The target is a peptidase S24/S26A/S26B/S26C domain-containing protein from Candidatus Magasanikbacteria, possibly a single domain of it: MNREIQKAKIATLFLVYIGLFKRNMVIGDSMDPLLHDGDIVFSKKTLDLQIGDIVIARHPFRKKEIVKQIVKIVGNSLELRGLNKNESEDSGTFGSISKKDVLRVIVAKKYKI

The starting design is a 63-residue, three-helix minibinder: MSLDELLERLLDMPPEEVEKVIDAFMPEIRRAIREEYGIEIDDPEEFKRRLLRFIQRVKRERQ

The two are predicted to dock like this:
Amino acid sequence: MNREIQKAKIATLFLVYIGLFKRNMVIGDSMDPLLHDGDIVFSKKTLDLQIGDIVIARHPFRKKEIVKQIVKIVGNSLELRGLNKNESEDSGTFGSISKKDVLRVIVAKKYKI
Amino acid sequence: MSLDELLERLLDMPPEEVEKVIDAFMPEIRRAIREEYGIEIDDPEEFKRRLLRFIQRVKRERQ
Repeated sequence: MNREIQKAKIATLFLVYIGLFKRNMVIGDSMDPLLHDGDIVFSKKTLDLQIGDIVIARHPFRKKEIVKQIVKIVGNSLELRGLNKNESEDSGTFGSISKKDVLRVIVAKKYKI
Repeated sequence: MSLDELLERLLDMPPEEVEKVIDAFMPEIRRAIREEYGIEIDDPEEFKRRLLRFIQRVKRERQ
């Protein structure tokens, strides 16, 4: 259960260096106040998804990636939500998604000085 | 010992000691990665080469 995303450490940077983690920039406000537009995040591929995970997923109907939190898992189906109350696009609008549409899980972020 | 702690110790030791410490502790390094990140290392020799390059790069940057 991640109430807060962990700060990137030397192990995070090593895992990016060897290609097991990826570095991405957050676009948009859907995870405000946990993640802000422009934040640098680090992610990994995983088959073990849990409620509370912050994921990068394929949008089910558009050719774009989204960043949301898993709030429900039923078999192979996931419900995603943003943290920002003003965000309108999540499973309430596009429905559940398949686990195979989850690309990566965010595991750390770079904290600003 | 966590992966962070292992890496920081490698960064703090003299460069000539790093490779033999990696060789001696490879099973512990692989265990830490498996336990902390759920990742299995399939090619230990390539992993070692990448770890050495990473340590060398970071040591250079810290100088």

The site is a largely hydrophobic helical stretch of the target (Ile10, Ala11, Leu13, Phe14, Leu15, Tyr17, Ile18), bordered by Lys9, Leu20 and Lys45 in loops and Phe21 and Lys44 in strands. Every structure and outcome here is computed, not measured. Mutations are always in the binder, and each candidate is built from and compared with the incumbent, the best design so far.

Q: What does Met1Pro do at the binder's N-terminus?

A: It leaves the score essentially unchanged. Neither residue makes lasting contact with the target, and the starting design remains the incumbent.

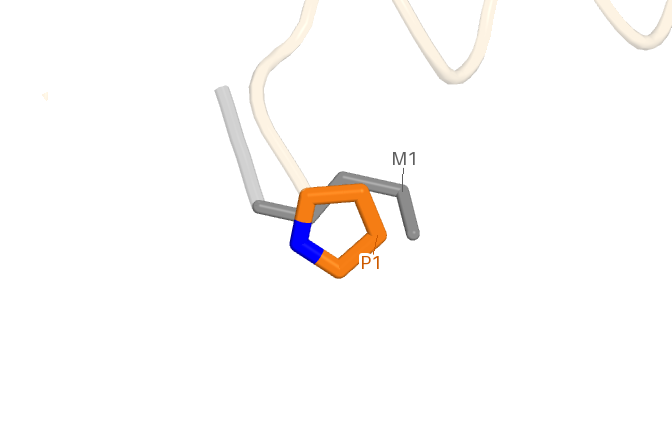
Met1Pro, with no target residue near enough to draw; close-ups show old side chains in gray, new ones in orange and target residues in blue. Dashes in these pictures mark polar contacts in a single prediction; the discussion ignores those that don't recur across predictions.

Q: How do Phe47Gln, Arg53Tyr and Phe54Leu fare in helix 3?

A: They are predicted to diminish binding sharply and are discarded. No reliable bound arrangement emerges. Phe47 lay against target Phe14 and Ile18, and Phe54 against Ile10, Leu13, Phe14 and Tyr17, while Arg53 only grazed Tyr17. Losing aromatic cover over this nonpolar surface may be responsible, but no mutation is tested alone.

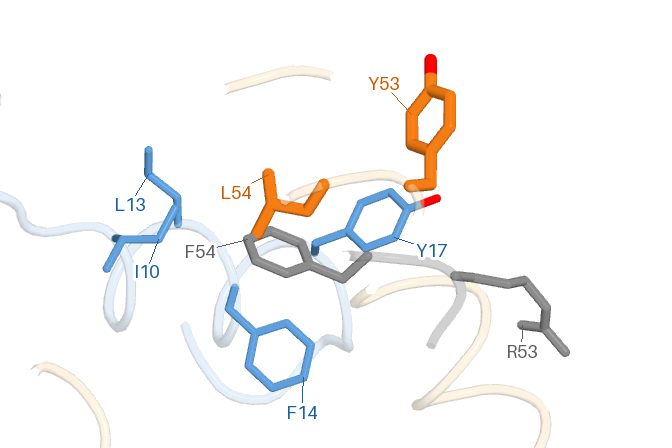
Phe54Leu and Arg53Tyr beside target Ile10, Leu13, Phe14 and Tyr17.

Q: What follows from Tyr37His in helix 2 with Arg50Lys in helix 3?

A: This candidate is superior by the score and becomes the incumbent. The smaller histidine ring keeps tyrosine's contacts with target Leu15 and Phe21. Lys50 still rests on target Ile18 but loses arginine's hydrogen bond to that residue's backbone. These contacts do not explain the gain.

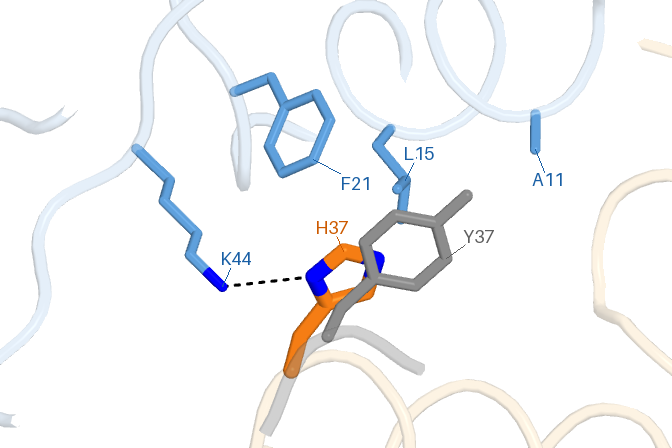
Tyr37His with target Ala11, Leu15, Phe21 and Lys44.

Q: What happens when helix 1 takes Leu3Gln, Asp4Arg and Leu7Ile?

A: Predicted binding diminishes greatly, and the incumbent stays. The candidate cannot be placed with confidence. Leu3 had covered target Ala11 and Leu15, and Leu7 had met Ile10, Ala11 and Phe14. Asp4 had hydrogen-bonded to the backbone of target Ile10 and Ala11. Aspartate suits the exposed amide groups at the start of a helix, whereas arginine cannot accept such bonds and would bring positive charge near target Lys9. Any of these mutations could contribute.

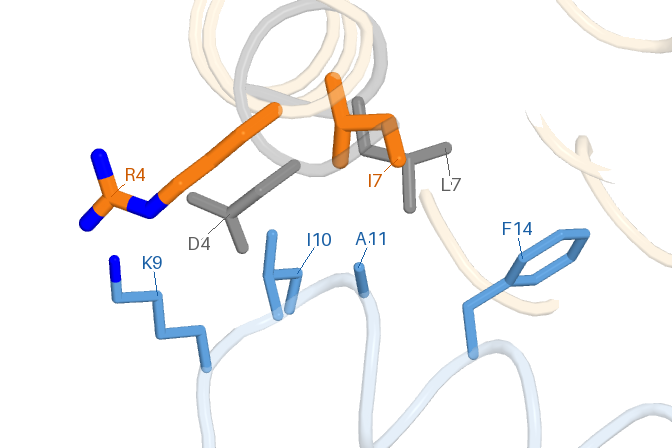
Asp4Arg and Leu7Ile, overlaid on the incumbent's pose, with target Lys9, Ile10, Ala11 and Phe14.

Q: Where do Leu3Glu, Glu36Asp and Arg53Glu, one in each helix, lead?

A: The result is far inferior by the score and is dropped. Glu3 loses target Leu15 and scarcely reaches Ala11. Nearby, Leu7 leaves target Phe14, and Asp4 shifts its packing from Ala11 to Ile10. Position 36 still just brushes target Lys44, while Glu53 gains packing and a hydrogen bond with Tyr17. A charge unsettling helix 1's nonpolar contacts is a plausible cause.

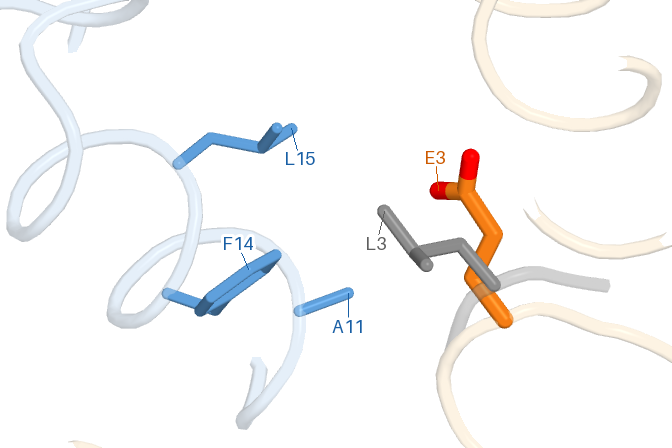
Leu3Glu near target Ala11, Phe14 and Leu15.

Q: What about Ile39Leu, in the loop after helix 2?

A: Predicted binding holds level, so isoleucine stays. Both side chains, equal in size and hydrophobic, lean on target Leu20.

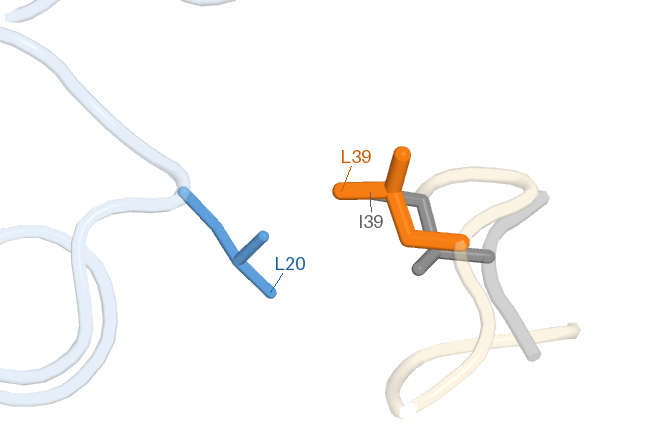
Ile39Leu beside target Leu20.

Q: How does Ile33Lys in helix 2 work with Arg57Thr in helix 3?

A: The pair is predicted to diminish binding severely and is set aside. No dependable pose is found, although Ile33 had only skimmed target Phe14, and Arg57 target Tyr17. Such light contacts explain little, but lysine may put a charge into hydrophobic surroundings.

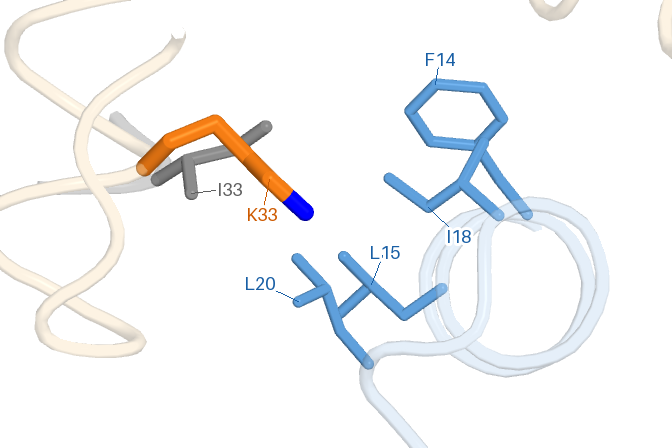
Ile33Lys, overlaid on the incumbent's pose, with target Phe14, Leu15, Ile18 and Leu20.

Q: What comes of Ile22Val in helix 2 and Glu40Arg in the following loop?

A: The candidate ties with the incumbent and is not kept. Neither position steadily engages the target before or after, which may be why even a charge reversal is tolerated.

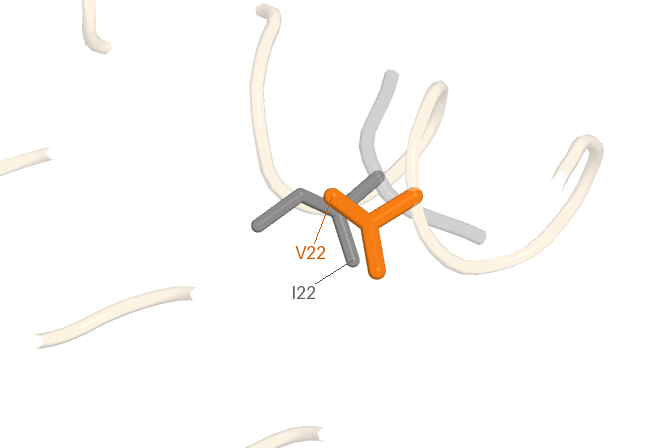
Ile22Val, with no target residue close enough to show.

Q: And Ile22Val together with Phe47Ala and Arg53Glu?

A: These are predicted to boost binding, and all three enter the incumbent. Val22 stays clear of the target, and Ala47 gives up phenylalanine's contacts with target Phe14 and Ile18, so that ring is dispensable here. Where Arg53 merely grazed target Tyr17, Glu53 packs against it and forms a hydrogen bond, as suits a carboxylate beside a tyrosine hydroxyl. That may help, but it is not isolated, and the same bond appeared in the much poorer candidate carrying Leu3Glu.

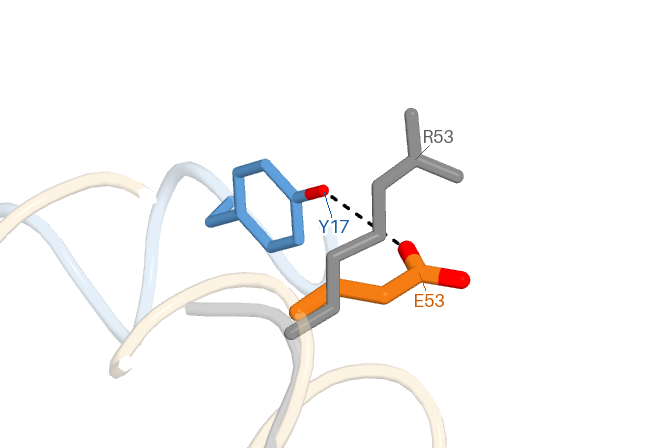
Arg53Glu beside target Tyr17.

Q: What does Met1Pro do in this background?

A: Again the score hardly moves, and methionine stays. Position 1 remains uninvolved, though Asp4 picks up packing against target Ile10.

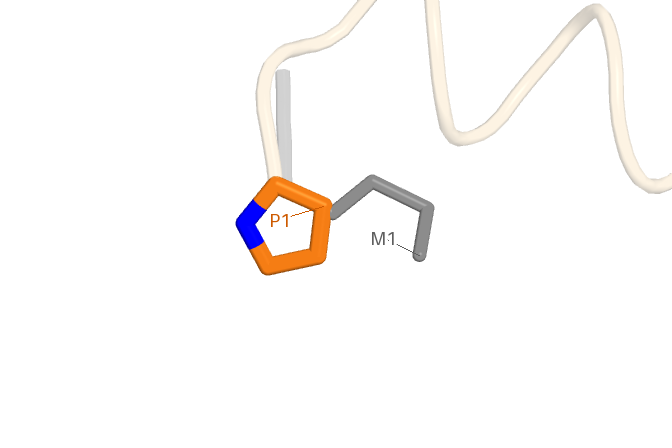
Met1Pro, with no target residue within drawing range.

Q: What is the effect of Leu11Ala in the binder's helix 1?

A: Predicted binding is about the same, and leucine is retained. The short alanine mostly loses leucine's contact with target Ile10, while Asp4 gains one. Bulk at this position seems optional.

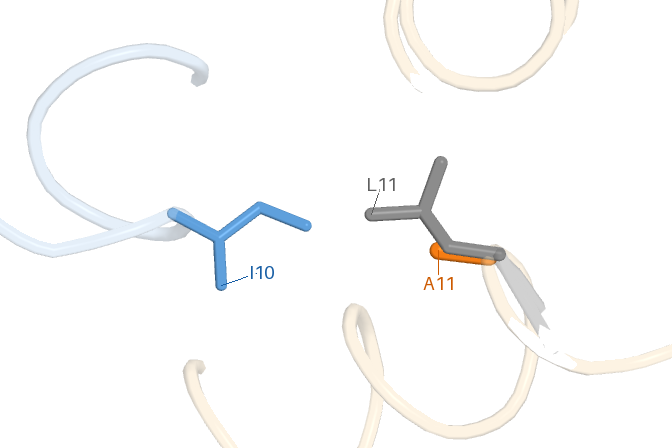
Binder Leu11Ala next to target Ile10.

Q: How does His37Glu compare?

A: It is on a par by the score, so histidine remains. Glutamate keeps the contact with target Phe21 and adds a salt bridge and a backbone hydrogen bond with Lys44. Exposed charge pairs often gain little over their interactions with water, which may apply here.

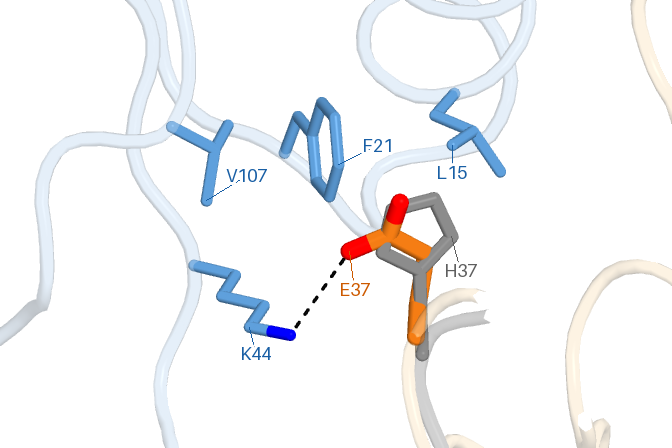
His37Glu with target Leu15, Phe21, Lys44 and Val107.

Q: What does Arg57Asn bring to helix 3?

A: No real change in binding is predicted, and the incumbent stands. Both residues only brush target Tyr17. Since arginine is replaceable, suspicion for the earlier Ile33Lys and Arg57Thr result leans toward the lysine.

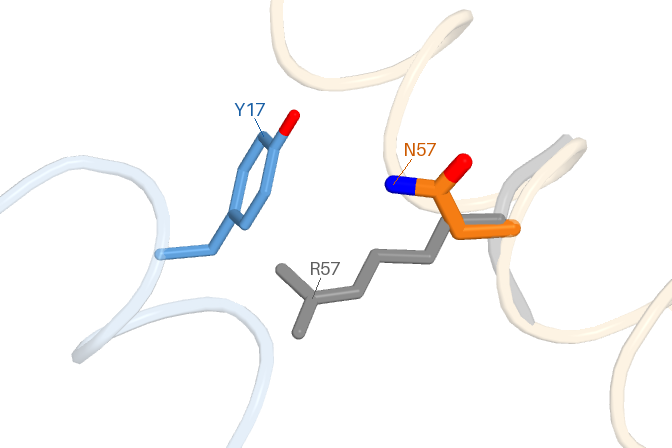
Arg57Asn near target Tyr17.

Q: What results from Glu36Gln, Lys50Val and Phe54His?

A: The candidate is greatly inferior by the score and goes no further. Its placement on the target is uncertain. Glu36 had been marginal at target Lys44, but Lys50 lay along Tyr17 and Ile18, which short valine may not reach. Histidine is also smaller and more polar than Phe54, probably a poor match for target Ile10, Leu13 and Phe14.

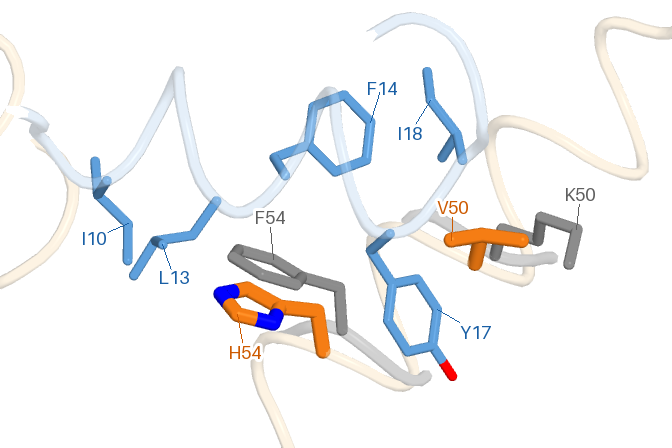
Phe54His and Lys50Val, overlaid on the incumbent's pose, with target Ile10, Leu13, Phe14, Tyr17 and Ile18.

Q: How do Leu3Phe, Leu51Thr and Phe54Tyr perform?

A: A steep drop in binding is predicted, and none is adopted. Again there is no trustworthy pose. Threonine offers less nonpolar surface than Leu51 presented to target Phe14, tyrosine adds a hydroxyl to Phe54's hydrophobic seat, and phenylalanine may crowd Leu3's place by target Ala11 and Leu15. Their effects cannot be separated.

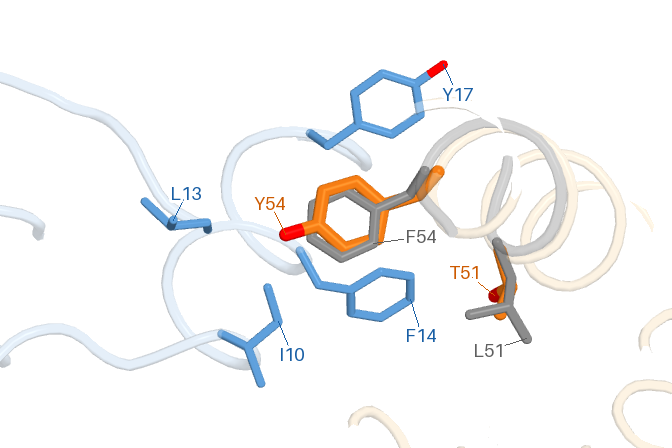
Phe54Tyr and Leu51Thr with target Ile10, Leu13, Phe14 and Tyr17.

Q: What do Asp4Ile and Leu11Asp do in helix 1?

A: By the score they are far inferior, and the incumbent holds. Ile4 touches target Ala11 but loses Lys9 and the hydrogen bonds to the Ile10 and Ala11 backbone. Binder Asp11 hardly reaches target Ile10, and Val58 loses it too. Since alanine was tolerated at binder position 11, the lost hydrogen bonds or the new charge beside Ile10 are likelier causes than lost bulk.

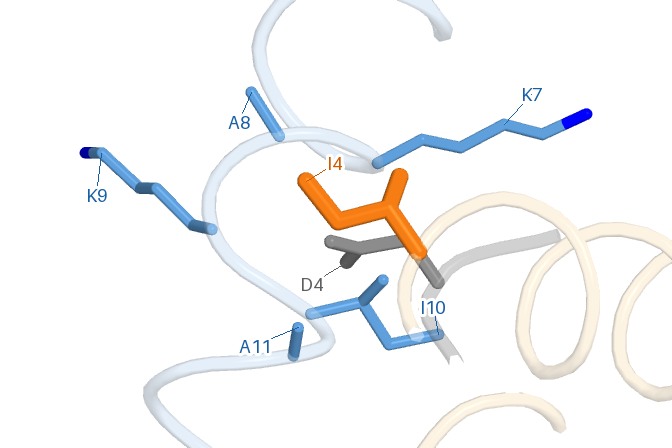
Asp4Ile with target Lys7, Ala8, Lys9, Ile10 and Ala11.

Q: What is the outcome of Leu3Ile, Glu8Gln and His37Gln?

A: Predicted binding is roughly unchanged, and they are not carried forward. Ile3 keeps target Ala11 but not Leu15, and Gln8 lets go of Ile10. Gln37 keeps target Phe21 and hydrogen-bonds to Lys44, while binder Ile29 and Ile33 gain contact with target Phe14 and Leu20, respectively. Gains and losses may cancel.

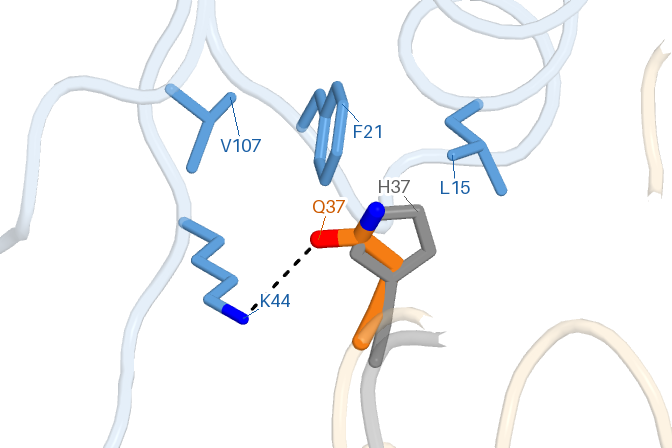
His37Gln with target Leu15, Phe21, Lys44 and Val107.

Q: What does Ile39Val do in the loop?

A: It is predicted to boost binding and yields a new incumbent. Isoleucine met only target Leu20, whereas valine also reaches Phe21 and Lys44. His37 gains a backbone hydrogen bond with target Lys44 and Asp4 packs against Ile10, though Leu3 loses Leu15. The smaller side chain probably lets the loop settle closer, consistent with leucine's earlier lack of benefit.

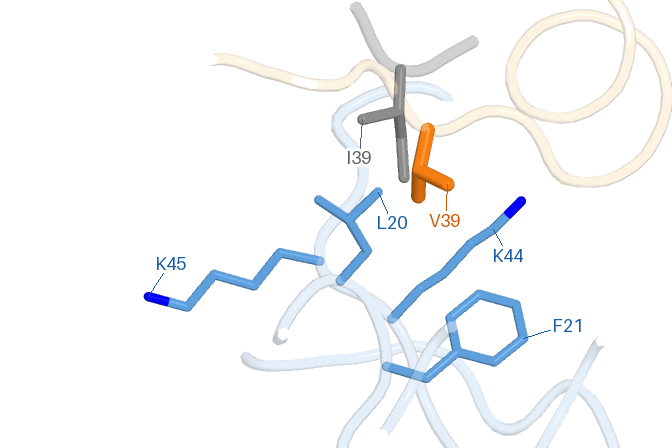
Ile39Val with target Leu20, Phe21, Lys44 and Lys45.

The best design carries Ile22Val, Tyr37His, Ile39Val, Phe47Ala, Arg50Lys and Arg53Glu. It is far superior to the start by the score, and its interface is predicted with confidence: MSLDELLERLLDMPPEEVEKVVDAFMPEIRRAIREEHGVEIDDPEEAKRKLLEFIQRVKRERQ

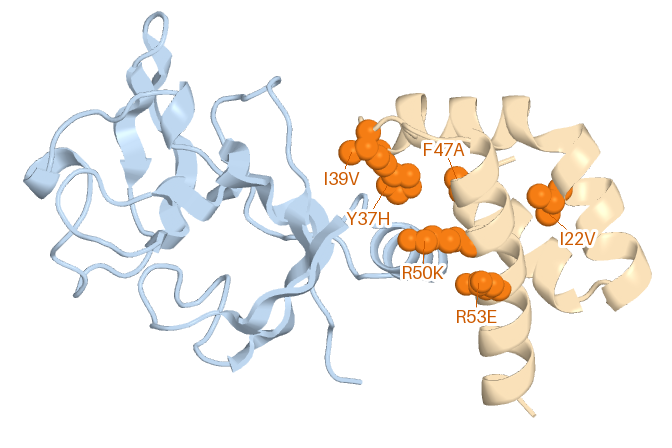
The final complex, target in pale blue and binder in pale orange, with side chains that differ from the start as orange spheres.

The predictions favor a hydrophobic core with polar contacts at its edges. Binder Phe54 spans target Ile10, Leu13, Phe14 and Tyr17, supported by nonpolar Leu7, Leu51 and Val58. Asp4 hydrogen-bonds to the target's Ile10 and Ala11 backbone, beside an aliphatic residue at binder position 3. Around target Tyr17, the favored design has a long Lys50 and hydrogen bonds from Glu53 and Arg57, though the arginine proved replaceable.

Near target Leu20, Phe21 and Lys44, the predictions prefer a compact valine at binder position 39, the only gain traced to a single mutation. Histidine, glutamate and glutamine all serve at position 37, and positions 11 and 47 tolerate alanine.

They argue against replacing Phe54 or Asp4, putting a polar or aromatic residue at position 3, and placing charges at positions 11 or 33. Each of these warnings rests on candidates with several mutations, so the individual blame remains an inference.